# Reading an Antibody Interface on a Histone-Fold Protein

The target is a transcription factor CBF/NF-Y/archaeal histone domain-containing protein from an unclassified Candidatus Phytoplasma. The chemical problem is that its binding site is mixed. One helical face carries charge, with Arg80, Lys92 and Glu93 close to polar Asn77 and Asn81. Next to it runs a greasier stretch, Leu96 to Ile102, and across the site lies a loop with Asp58, Ile59 and Met60. A binder must pair charges in one place and bury nonpolar surface in another.

The structures and binding outcomes in these notes come from computational prediction, not from laboratory measurement.

The binder is an antibody Fv. H: marks its heavy chain and L: its light chain; residues without a prefix belong to the target. Numbering runs sequentially along each chain.

Target sequence: MDDAIKSRFTYKIEVKTLEKEPRKDFMKFLVKNIYKNPISDDALNYLTQNVNDAIENDIMKCSNRTIETLVNDACINMCRNKHTQIEVQDLKEVCLSVLGFIPQ

Starting design, the first baseline: VH: QVQLQQPGAELVRPGASVKLSCKASGYTSTTAILNWFKQRPDQGLEWIGRIFPKNGTTHYNQKFKDKAILTVDRSSSTAYMQLSSLTSEDSAVYYCTRLEVDLDTDRLTEYWGQGTSVTVSS VL: DVVMTQTPLSLPVSLGDQASISCRSSQTSPDSKGNFPLHWYLQKPGQSPKLLIYKISNRASGVPDRFSGSGSGTDFTLKISRVEAEDLGVYFCSQITYNSITFGGGTKLEIK

Predicted starting complex, target first:
């Protein structure tokens, strides 16, 4: 990852909230580059679309720390559910815990 | 049918701590989240926090982050809320709730305990 | 922090009347799929609250069809088409956000 790419993600992490498209990129970056856990295509789509849309629709936009918590807890939940990758079920349960509801 | 058993009343002195229990009975293998609420006549219902019983993850209302600690004992199907440094402002009815979610249909079912009346008096 | 404002605070009715209770959120929570995490509860005298309506308009299990919820944006309404004695009590709206669950102050439905 070159320095220009790292600098953009570092800046986005320091901002309390992100707009919807940069937030999608941040979610992908967390899963693939920070936590480095396998994720199903359906689960990645759920995270970057349904969860991302719900965060945009939430009255108070989620902080980057909340998004980090979502991804981190999904990784833990994957292991507890004995999955070899993050599945949609893992994300839905984490959303219920972290957000208080399951995004549609 | 899930039932949530809470003790009816607790009388405690100012400055003490109390640990309120919430025991689930019935079928509890579905995806669920537990919430705790405080109700006073002059302040209505306030959310204290929630706990995910599968892994113990907690989220608190900022107002209660230094007042309440939520835990679960999965082996006994019992959730706990510890309230510390009690004052007269903590006199209230405290409810535990269990929100069950069907992940296939997203249907919600919510169970409420009967509440524990906490009285803080000298 | 969301503030939920309910009106009226007290709603006296005769049995068989229609009743209408309003809830206003201090913040907009648009949902691209038309759902909001806004719920209605009934607390009967001496009982714990019970979920009545979830996500604006969905009746919880066992709730009679005389109860209906509607609304959008910041304004939400619970309607009771024909009030029965078992409907008396305090009604609360609530809104769920990732950081909190916030309740309205309540509306007491009581006999004139």
């Amino acid at each position: 990852m070159d320095d220009a790419i790292k600098s953009r993600f570092t800046y986005k992490i320091e901002v309390k909230t992100l707009e919807k498209e940069p937030r999608k990129d941040f979610m992908k970056f967390l899963v693939k580059n920070i936590y480095k856990n396998p994720i199903s295509d359906d689960a990645l789509n759920y995270l970057t679309q349904n969860v991302n849309d719900a965060i945009e629709n939430d009255i108070m936009k989620c902080s980057n720390r909340t998004i980090e918590t979502l991804v981190n807890d999904a990784c833990i939940n994957m292991c507890r559910n004995k999955h070899t990758q993050i599945e949609v079920q893992d994300l839905k349960e984490v959303c219920l815990s972290v957000l208080g509801f399951i995004p549609q | 049918q899930v039932q949530l058993q809470q003790p009816g009343a607790e009388l405690v002195r100012p400055g003490a701590s109390v640990k309120l229990s919430c025991k689930a009975s019935g079928y509890t293998s579905t995806t669920a989240i537990l919430n705790w609420f405080k109700q006073r006549p002059d302040q209505g219902l306030e959310w204290i926090g929630r706990i995910f019983p599968k892994n113990g993850t907690t989220h608190y209302n900022q107002k209660f982050k230094d007042k309440a600690i939520l835990t679960v004992d999965r082996s006994s199907s019992t959730a706990y809320m510890q309230l510390s440094s009690l004052t007269s402002e903590d006199s209230a009815v405290y409810y535990c709730t269990r929100l069950e979610v069907d992940l296939d249909t997203d249907r919600l079912t919510e169970y409420w305990g009967q509440g524990t009346s906490v009285t803080v008096s000298s | 922090d969301v503030v939920m404002t309910q009106t009226p605070l007290s709603l006296p009715v005769s049995l068989g009347d229609q009743a209408s209770i309003s809830c206003r959120s201090s913040q907009t929570s648009p949902d691209s799929k038309g759902n909001f995490p806004l719920h209605w509860y009934l607390q009967k005298p001496g009982q714990s609250p019970k979920l009545l309506i979830y996500k604006i308009s969905n009746r919880a299990s066992g709730v009679p069809d005389r109860f209906s919820g509607s609304g959008s944006g910041t304004d939400f309404t619970l309607k009771i088409s024909r009030v029965e004695a078992e409907d008396l009590g305090v009604y609360f709206c609530s809104q769920i956000t990732y950081n909190s669950i916030t309740f309205g102050g309540g509306t007491k439905l009581e006999i004139k």

## H: methionine in place of Asn55, lysine in place of Val101

H:Asn55, in CDR-H2, packs on the target's Arg80. H:Val101, in CDR-H3, packs on Leu96 and Ile102. The double mutant shows a large predicted loss, and the baseline stands. Its modelled pose is too uncertain to yield new contacts. Lysine puts a charge where valine meets nonpolar side chains, a plausible cause, but the pair cannot be separated.

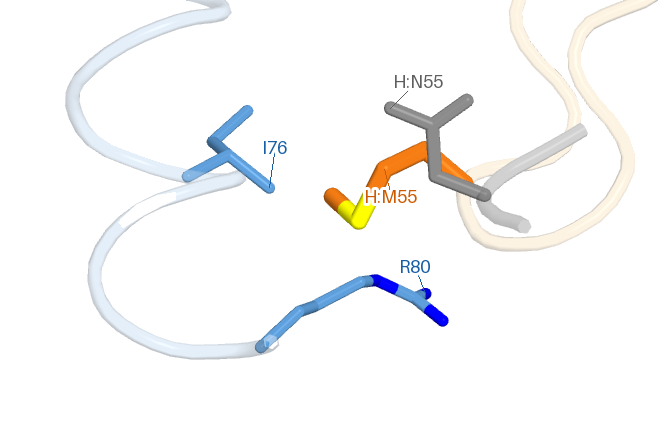
Methionine in place of H:Asn55, laid onto the earlier design's pose, with target Ile76 and Arg80; the old side chain is gray, the new one orange and the target blue. These views use one predicted model apiece and draw its polar contacts as dashes; some don't hold up in repeat predictions, and the text doesn't count them.

## L: tryptophan in place of Gln95

L:Gln95, in CDR-L3, only grazes the target's Ile59. Predicted affinity is much lower for this mutant, so the baseline is kept. No reliable placement emerges for the new side chain. Tryptophan is far bulkier than glutamine, and the space here may not admit it.

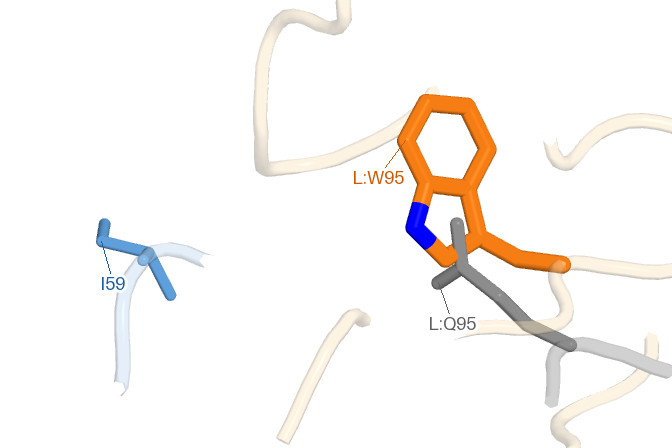
Tryptophan in place of L:Gln95, with target Ile59.

## H: threonine in place of Lys54

H:Lys54, in CDR-H2, forms a salt bridge with the target's Glu93 and a hydrogen bond to Asn81, while its backbone hydrogen-bonds to Arg80. The replacement is predicted to impair binding severely, and the baseline does not change. The mutant's contacts cannot be read with confidence. Threonine is neutral, so it cannot replace the salt bridge, which probably matters.

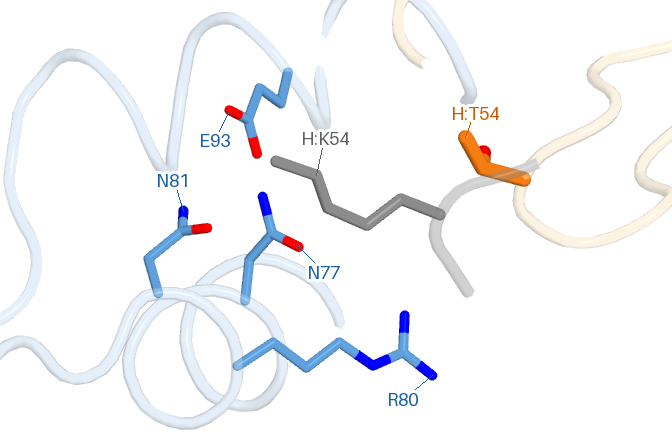
Threonine in place of H:Lys54, with target Asn77, Arg80, Asn81 and Glu93.

## L: tyrosine in place of Gln27, serine in place of Tyr98

L:Gln27, in CDR-L1, lightly touches the target's Ile59. L:Tyr98, in CDR-L3, does more: its side chain packs on Cys62, Thr66 and Leu99 and hydrogen-bonds to Thr66, and its backbone hydrogen-bonds to Asp58.

There is a clear predicted loss, and the baseline remains. L:Tyr27 gains packing on Asn57 and Asp58 and a hydrogen bond to the backbone of Asn57. L:Ser98 keeps only the backbone bond to Asp58. The small serine cannot cover what tyrosine covered, which may outweigh the gains at L:27, though the two effects are not isolated.

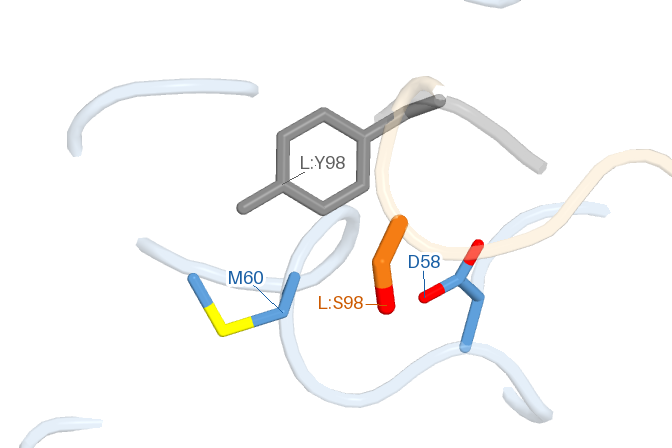
Serine in place of L:Tyr98, with the old binder laid onto the new pose, and target Asp58 and Met60.

## H: tyrosine in place of Arg50

H:Arg50, in CDR-H2, packs on the target's Ser97, and its side chain hydrogen-bonds to the backbone of Ser97 and Val98. The outcome is a large predicted loss; the design carried forward is still the baseline. The model does not settle on a dependable pose. Tyrosine lacks arginine's charge and its several hydrogen-bonding groups, so it may not hold both backbone contacts.

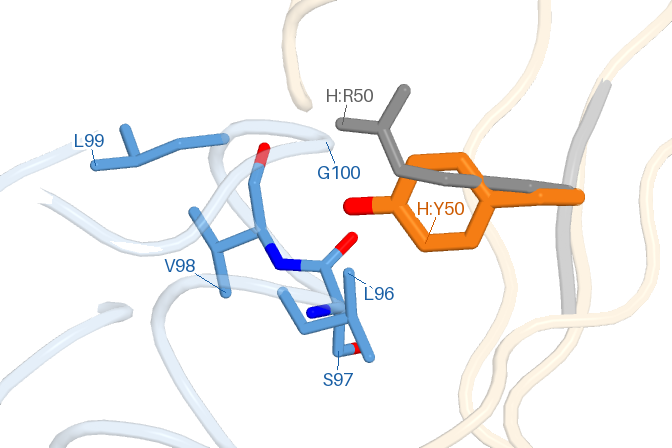
Tyrosine in place of H:Arg50, laid onto the earlier design's pose, with target Leu96, Ser97, Val98, Leu99 and Gly100.

## H: leucine in place of Phe52; L: aspartate in place of Thr97

H:Phe52, in CDR-H2, packs on the target's Glu93 and Ser97. L:Thr97, in CDR-L3, packs on Ile59. Together the replacements are predicted to impair binding strongly, and neither is kept. The contacts they would make remain unclear. Aspartate brings a negative charge to a region that already holds the target's Asp58, one possible reason, but the smaller leucine could equally be at fault.

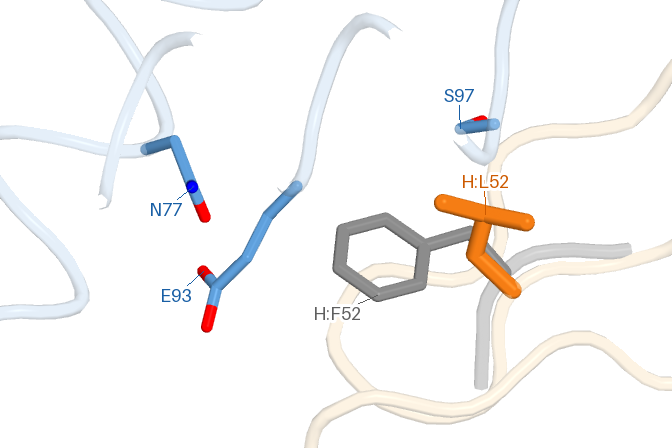
Leucine in place of H:Phe52, laid onto the earlier design's pose, with target Asn77, Glu93 and Ser97.

## H: glycine in place of Asn55; L: leucine in place of Asp31

H:Asn55 packs on the target's Arg80, as before. L:Asp31, in CDR-L1, makes slight contact with Asn57. Predicted affinity falls steeply, leaving the baseline as it was. Again, the computed pose is not firm enough to interpret. Glycine has no side chain to offer Arg80, while leucine trades a charge for a nonpolar group; which of the two does the harm is unknown.

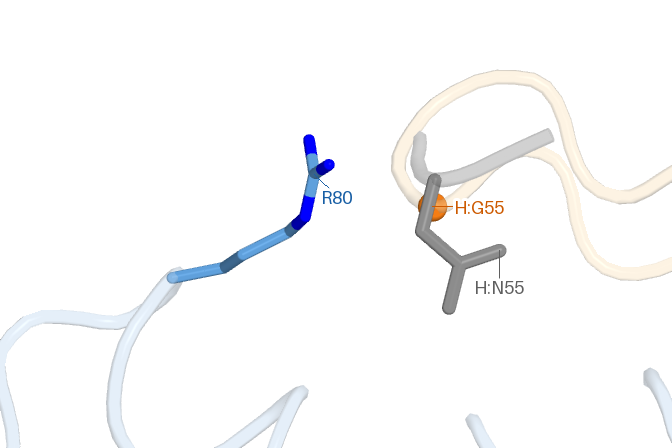
Glycine in place of H:Asn55, laid onto the earlier design's pose, with target Arg80.

## L: histidine in place of Tyr98

Here L:Tyr98, with its packing on Cys62, Thr66 and Leu99 and its hydrogen bond to Thr66, is replaced alone. Predicted affinity is lower, by a clear but not extreme margin, and the baseline holds.

L:His98 keeps the backbone bond to the target's Asp58, adds a side-chain hydrogen bond to it, and packs on Asp58, Met60, Cys62 and Leu99. Contact with Thr66 disappears. Histidine is aromatic but smaller than tyrosine, and that lost reach may explain the result.

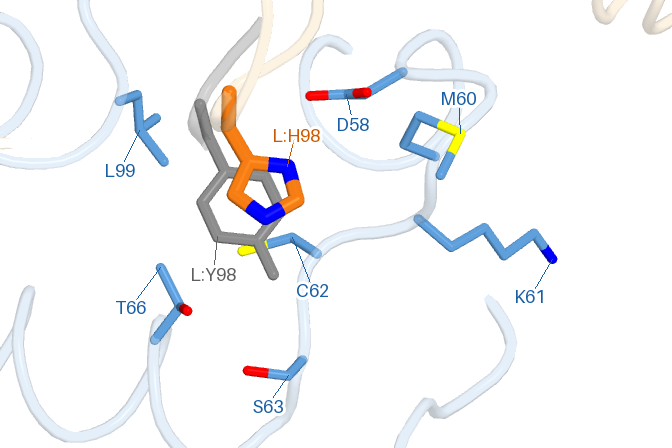
Histidine in place of L:Tyr98, with target Asp58, Met60, Lys61, Cys62, Ser63, Thr66 and Leu99.

## L: aspartate in place of Ser32

L:Ser32, in CDR-L1, has no steady contact with the target. Even so, the mutant carries a large predicted loss and is not adopted. L:Asp32 also makes no steady contact. Elsewhere, H:Thr31 no longer packs on Glu93, and H:Asp106 loses its hydrogen bond to Gln104. The contacts do not fully explain so large a drop; added negative charge near the target's Asp53 is one possibility.

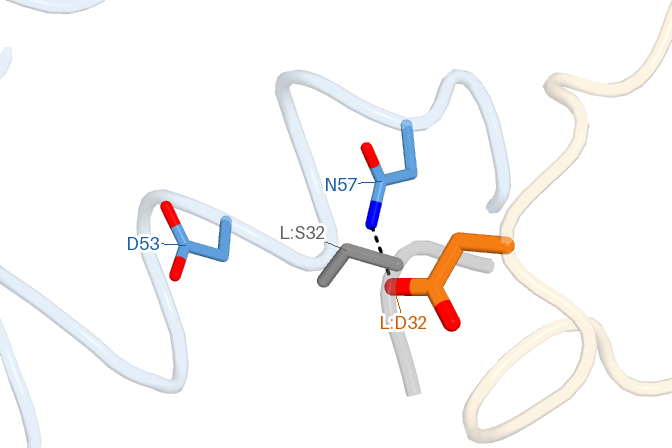
Aspartate in place of L:Ser32, with target Asp53 and Asn57.

## H: serine in place of Lys54

This mutant returns to H:Lys54, with its salt bridge to Glu93 and its hydrogen bond to Asn81. Serine is predicted to weaken binding greatly, and lysine stays in the baseline. The new interface cannot be described reliably. Like threonine, serine is short and uncharged, so the same inference applies: Glu93 is left without its partner.

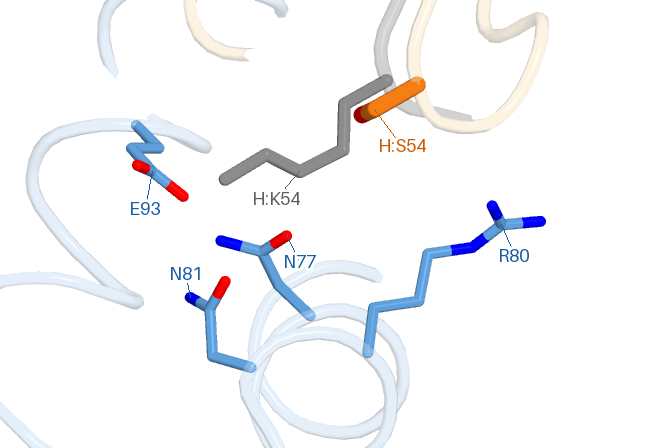
Serine in place of H:Lys54, laid onto the earlier design's pose, with target Asn77, Arg80, Asn81 and Glu93.

## L: glycine in place of Ser29, glutamine in place of Asn99

L:Ser29, in CDR-L1, packs on the target's Ile59. L:Asn99, in CDR-L3, has no steady target contact. The pair brings a large predicted loss, and the baseline persists. Neither new residue can be placed confidently. Glycine removes the side chain that met Ile59, which may contribute, but the role of the longer glutamine is unresolved.

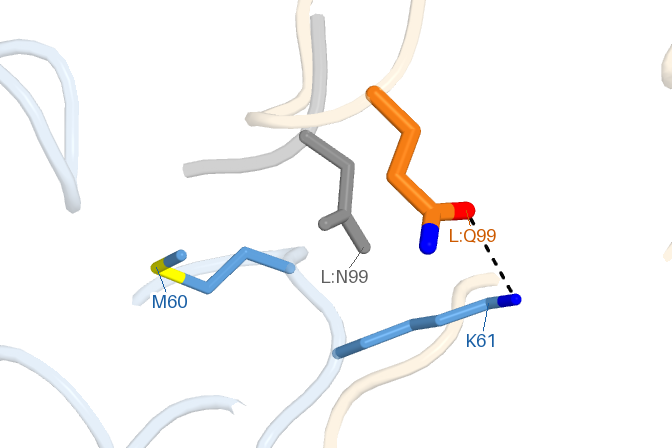
Glutamine in place of L:Asn99, with target Met60 and Lys61.

## H: lysine in place of Ile33; L: lysine in place of Tyr98

H:Ile33, in CDR-H1, packs on the target's Leu96 and Ser97. L:Tyr98 holds the Cys62, Thr66 and Leu99 contacts already described. Binding is predicted to suffer heavily, so both original residues remain. No trustworthy contacts can be assigned to either lysine. Both replacements put a positive charge where a largely nonpolar side chain was packed, a likely cost, though its division between the chains is unknown.

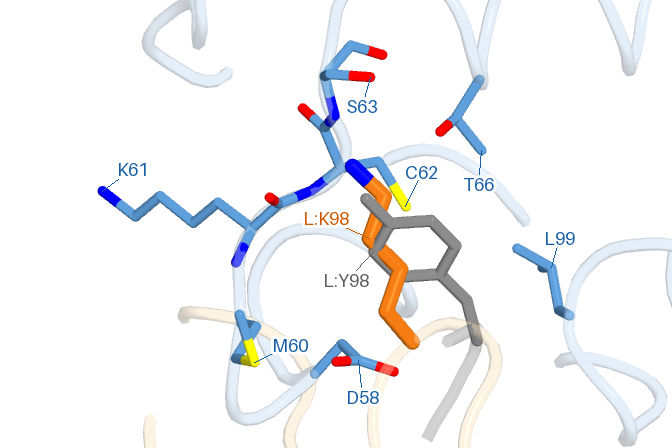
Lysine in place of L:Tyr98, laid onto the earlier design's pose, with target Asp58, Met60, Lys61, Cys62, Ser63, Thr66 and Leu99.

## L: tyrosine in place of Thr97

L:Thr97 packs on the target's Ile59. This mutant shows a clear predicted gain and becomes the new baseline.

L:Tyr97 still packs on Ile59 and adds a hydrogen bond to Asp58. Nearby, L:Phe36 now packs on Ile59 and L:Ile96 on Phe101. There is a price: L:Tyr98 loses its contacts with Thr66 and Leu99, though it gains a hydrogen bond to Asp58. Tyrosine's ring and hydroxyl suit a spot that offers both a nonpolar and an acidic neighbor, which probably accounts for the gain.

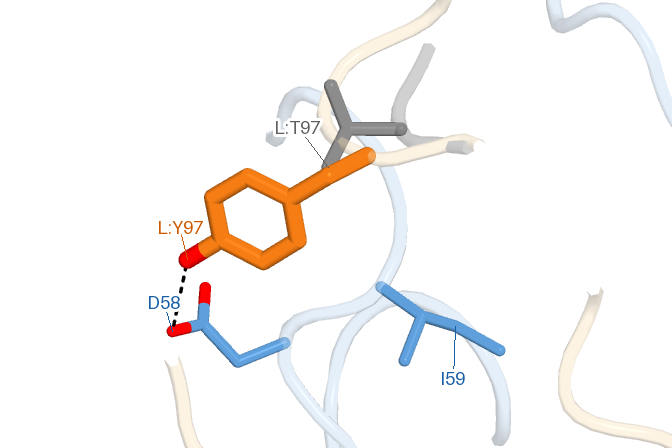
Tyrosine in place of L:Thr97, with target Asp58 and Ile59.

## L: alanine in place of Phe36, threonine in place of Tyr97

In the current baseline, L:Phe36, in CDR-L1, packs on the target's Ile59, and L:Tyr97 packs on Ile59 and hydrogen-bonds to Asp58. The double mutant is predicted to bind far more weakly and is set aside.

L:Ala36 barely reaches Asn57, and L:Thr97 retains only the Ile59 packing. A new salt bridge from H:Asp106 to Lys92 does not rescue the prediction. Threonine at L:97 merely restores the starting residue, so the size of the drop hints that losing the large ring at L:36 matters too.

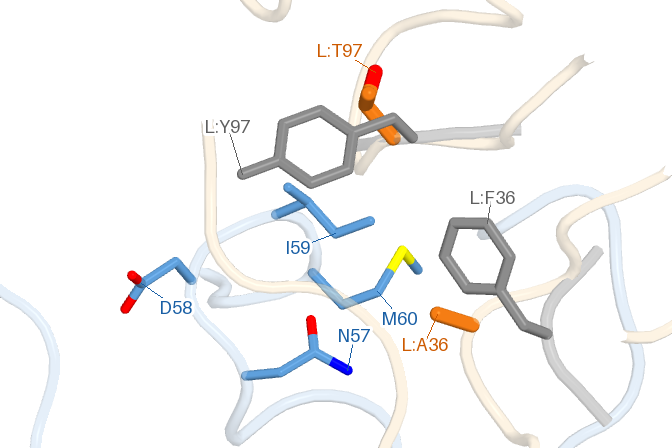
Threonine in place of L:Tyr97 and alanine in place of L:Phe36, with target Asn57, Asp58, Ile59 and Met60.

## H: leucine in place of Asn55

In this baseline H:Asn55 scarcely touches the target's Arg80. Leucine is predicted to improve binding clearly, and the mutant becomes the baseline.

H:Leu55 packs on Asp73, Ile76, Asn77 and Arg80. L:Lys33 also gains a salt bridge with Asp53, while H:Asp106 loses its bond to Gln104 and L:Phe36 its packing on Ile59. The likely reason is that leucine offers more nonpolar surface than asparagine, and Ile76 can use it.

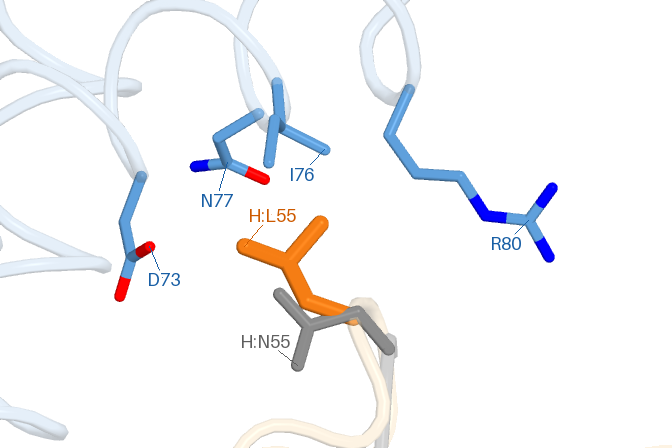
Leucine in place of H:Asn55, with target Asp73, Ile76, Asn77 and Arg80.

## L: glutamine in place of Pro37, threonine in place of Ile96

L:Pro37, in CDR-L1, packs on the target's Phe101, and L:Ile96, in CDR-L3, packs on Gly100. The pair yields a clear predicted gain and is carried forward.

L:Gln37 still packs on Phe101 and L:Thr96 still packs on Gly100, so the direct contacts do not explain the improvement. Around them, L:Asn35 packs on Gln104 and L:Lys55 hydrogen-bonds to it, while L:Lys33 loses its packing there. More polar side chains are evidently tolerated at this edge, but neither replacement can claim the credit.

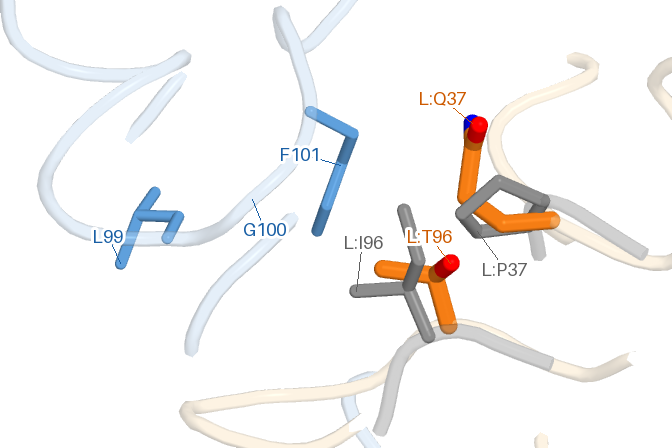
Threonine in place of L:Ile96 and glutamine in place of L:Pro37, with target Leu99, Gly100 and Phe101.

## The best design

This last mutant is the best of the series, with a large predicted gain over the starting design. It differs from the start by H:Leu55, L:Gln37, L:Thr96 and L:Tyr97.

Final design: VH: QVQLQQPGAELVRPGASVKLSCKASGYTSTTAILNWFKQRPDQGLEWIGRIFPKLGTTHYNQKFKDKAILTVDRSSSTAYMQLSSLTSEDSAVYYCTRLEVDLDTDRLTEYWGQGTSVTVSS VL: DVVMTQTPLSLPVSLGDQASISCRSSQTSPDSKGNFQLHWYLQKPGQSPKLLIYKISNRASGVPDRFSGSGSGTDFTLKISRVEAEDLGVYFCSQTYYNSITFGGGTKLEIK

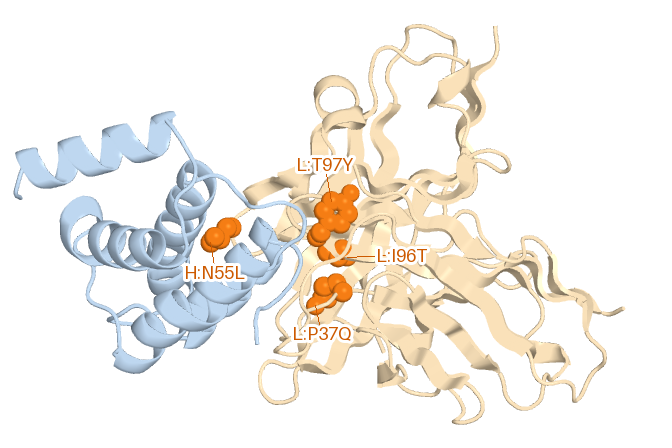
The whole final complex, with the target pale blue, the binder pale orange and the side chains that differ from the start as orange spheres.

## What this target wants from a binder

On the charged helical face, the predictions favor a lysine at H:54 to pair with Glu93; short, neutral threonine and serine both fare much worse. Arginine is favored over tyrosine at H:50, where it bonds to the backbone of Ser97 and Val98. At H:55 leucine is favored over asparagine, next to Asn77 and Arg80. Methionine and glycine appear there only in paired losses, so they remain unjudged.

On the loop, tyrosine is favored at L:97 over threonine. At L:98 tyrosine outperforms histidine, and serine and lysine also lose, though each came with a second replacement. An aromatic residue at L:36 is probably worth keeping.

The predictions advise against tryptophan at L:95 and aspartate at L:32. They also counsel caution about lysine at H:33 and H:101, which face nonpolar contacts, although neither was tested alone. Near Phe101 and Gly100, glutamine at L:37 and threonine at L:96 are favored as a pair. In short, the modelled site rewards matched charge on the helix, nonpolar cover beside it, and tyrosines over the loop.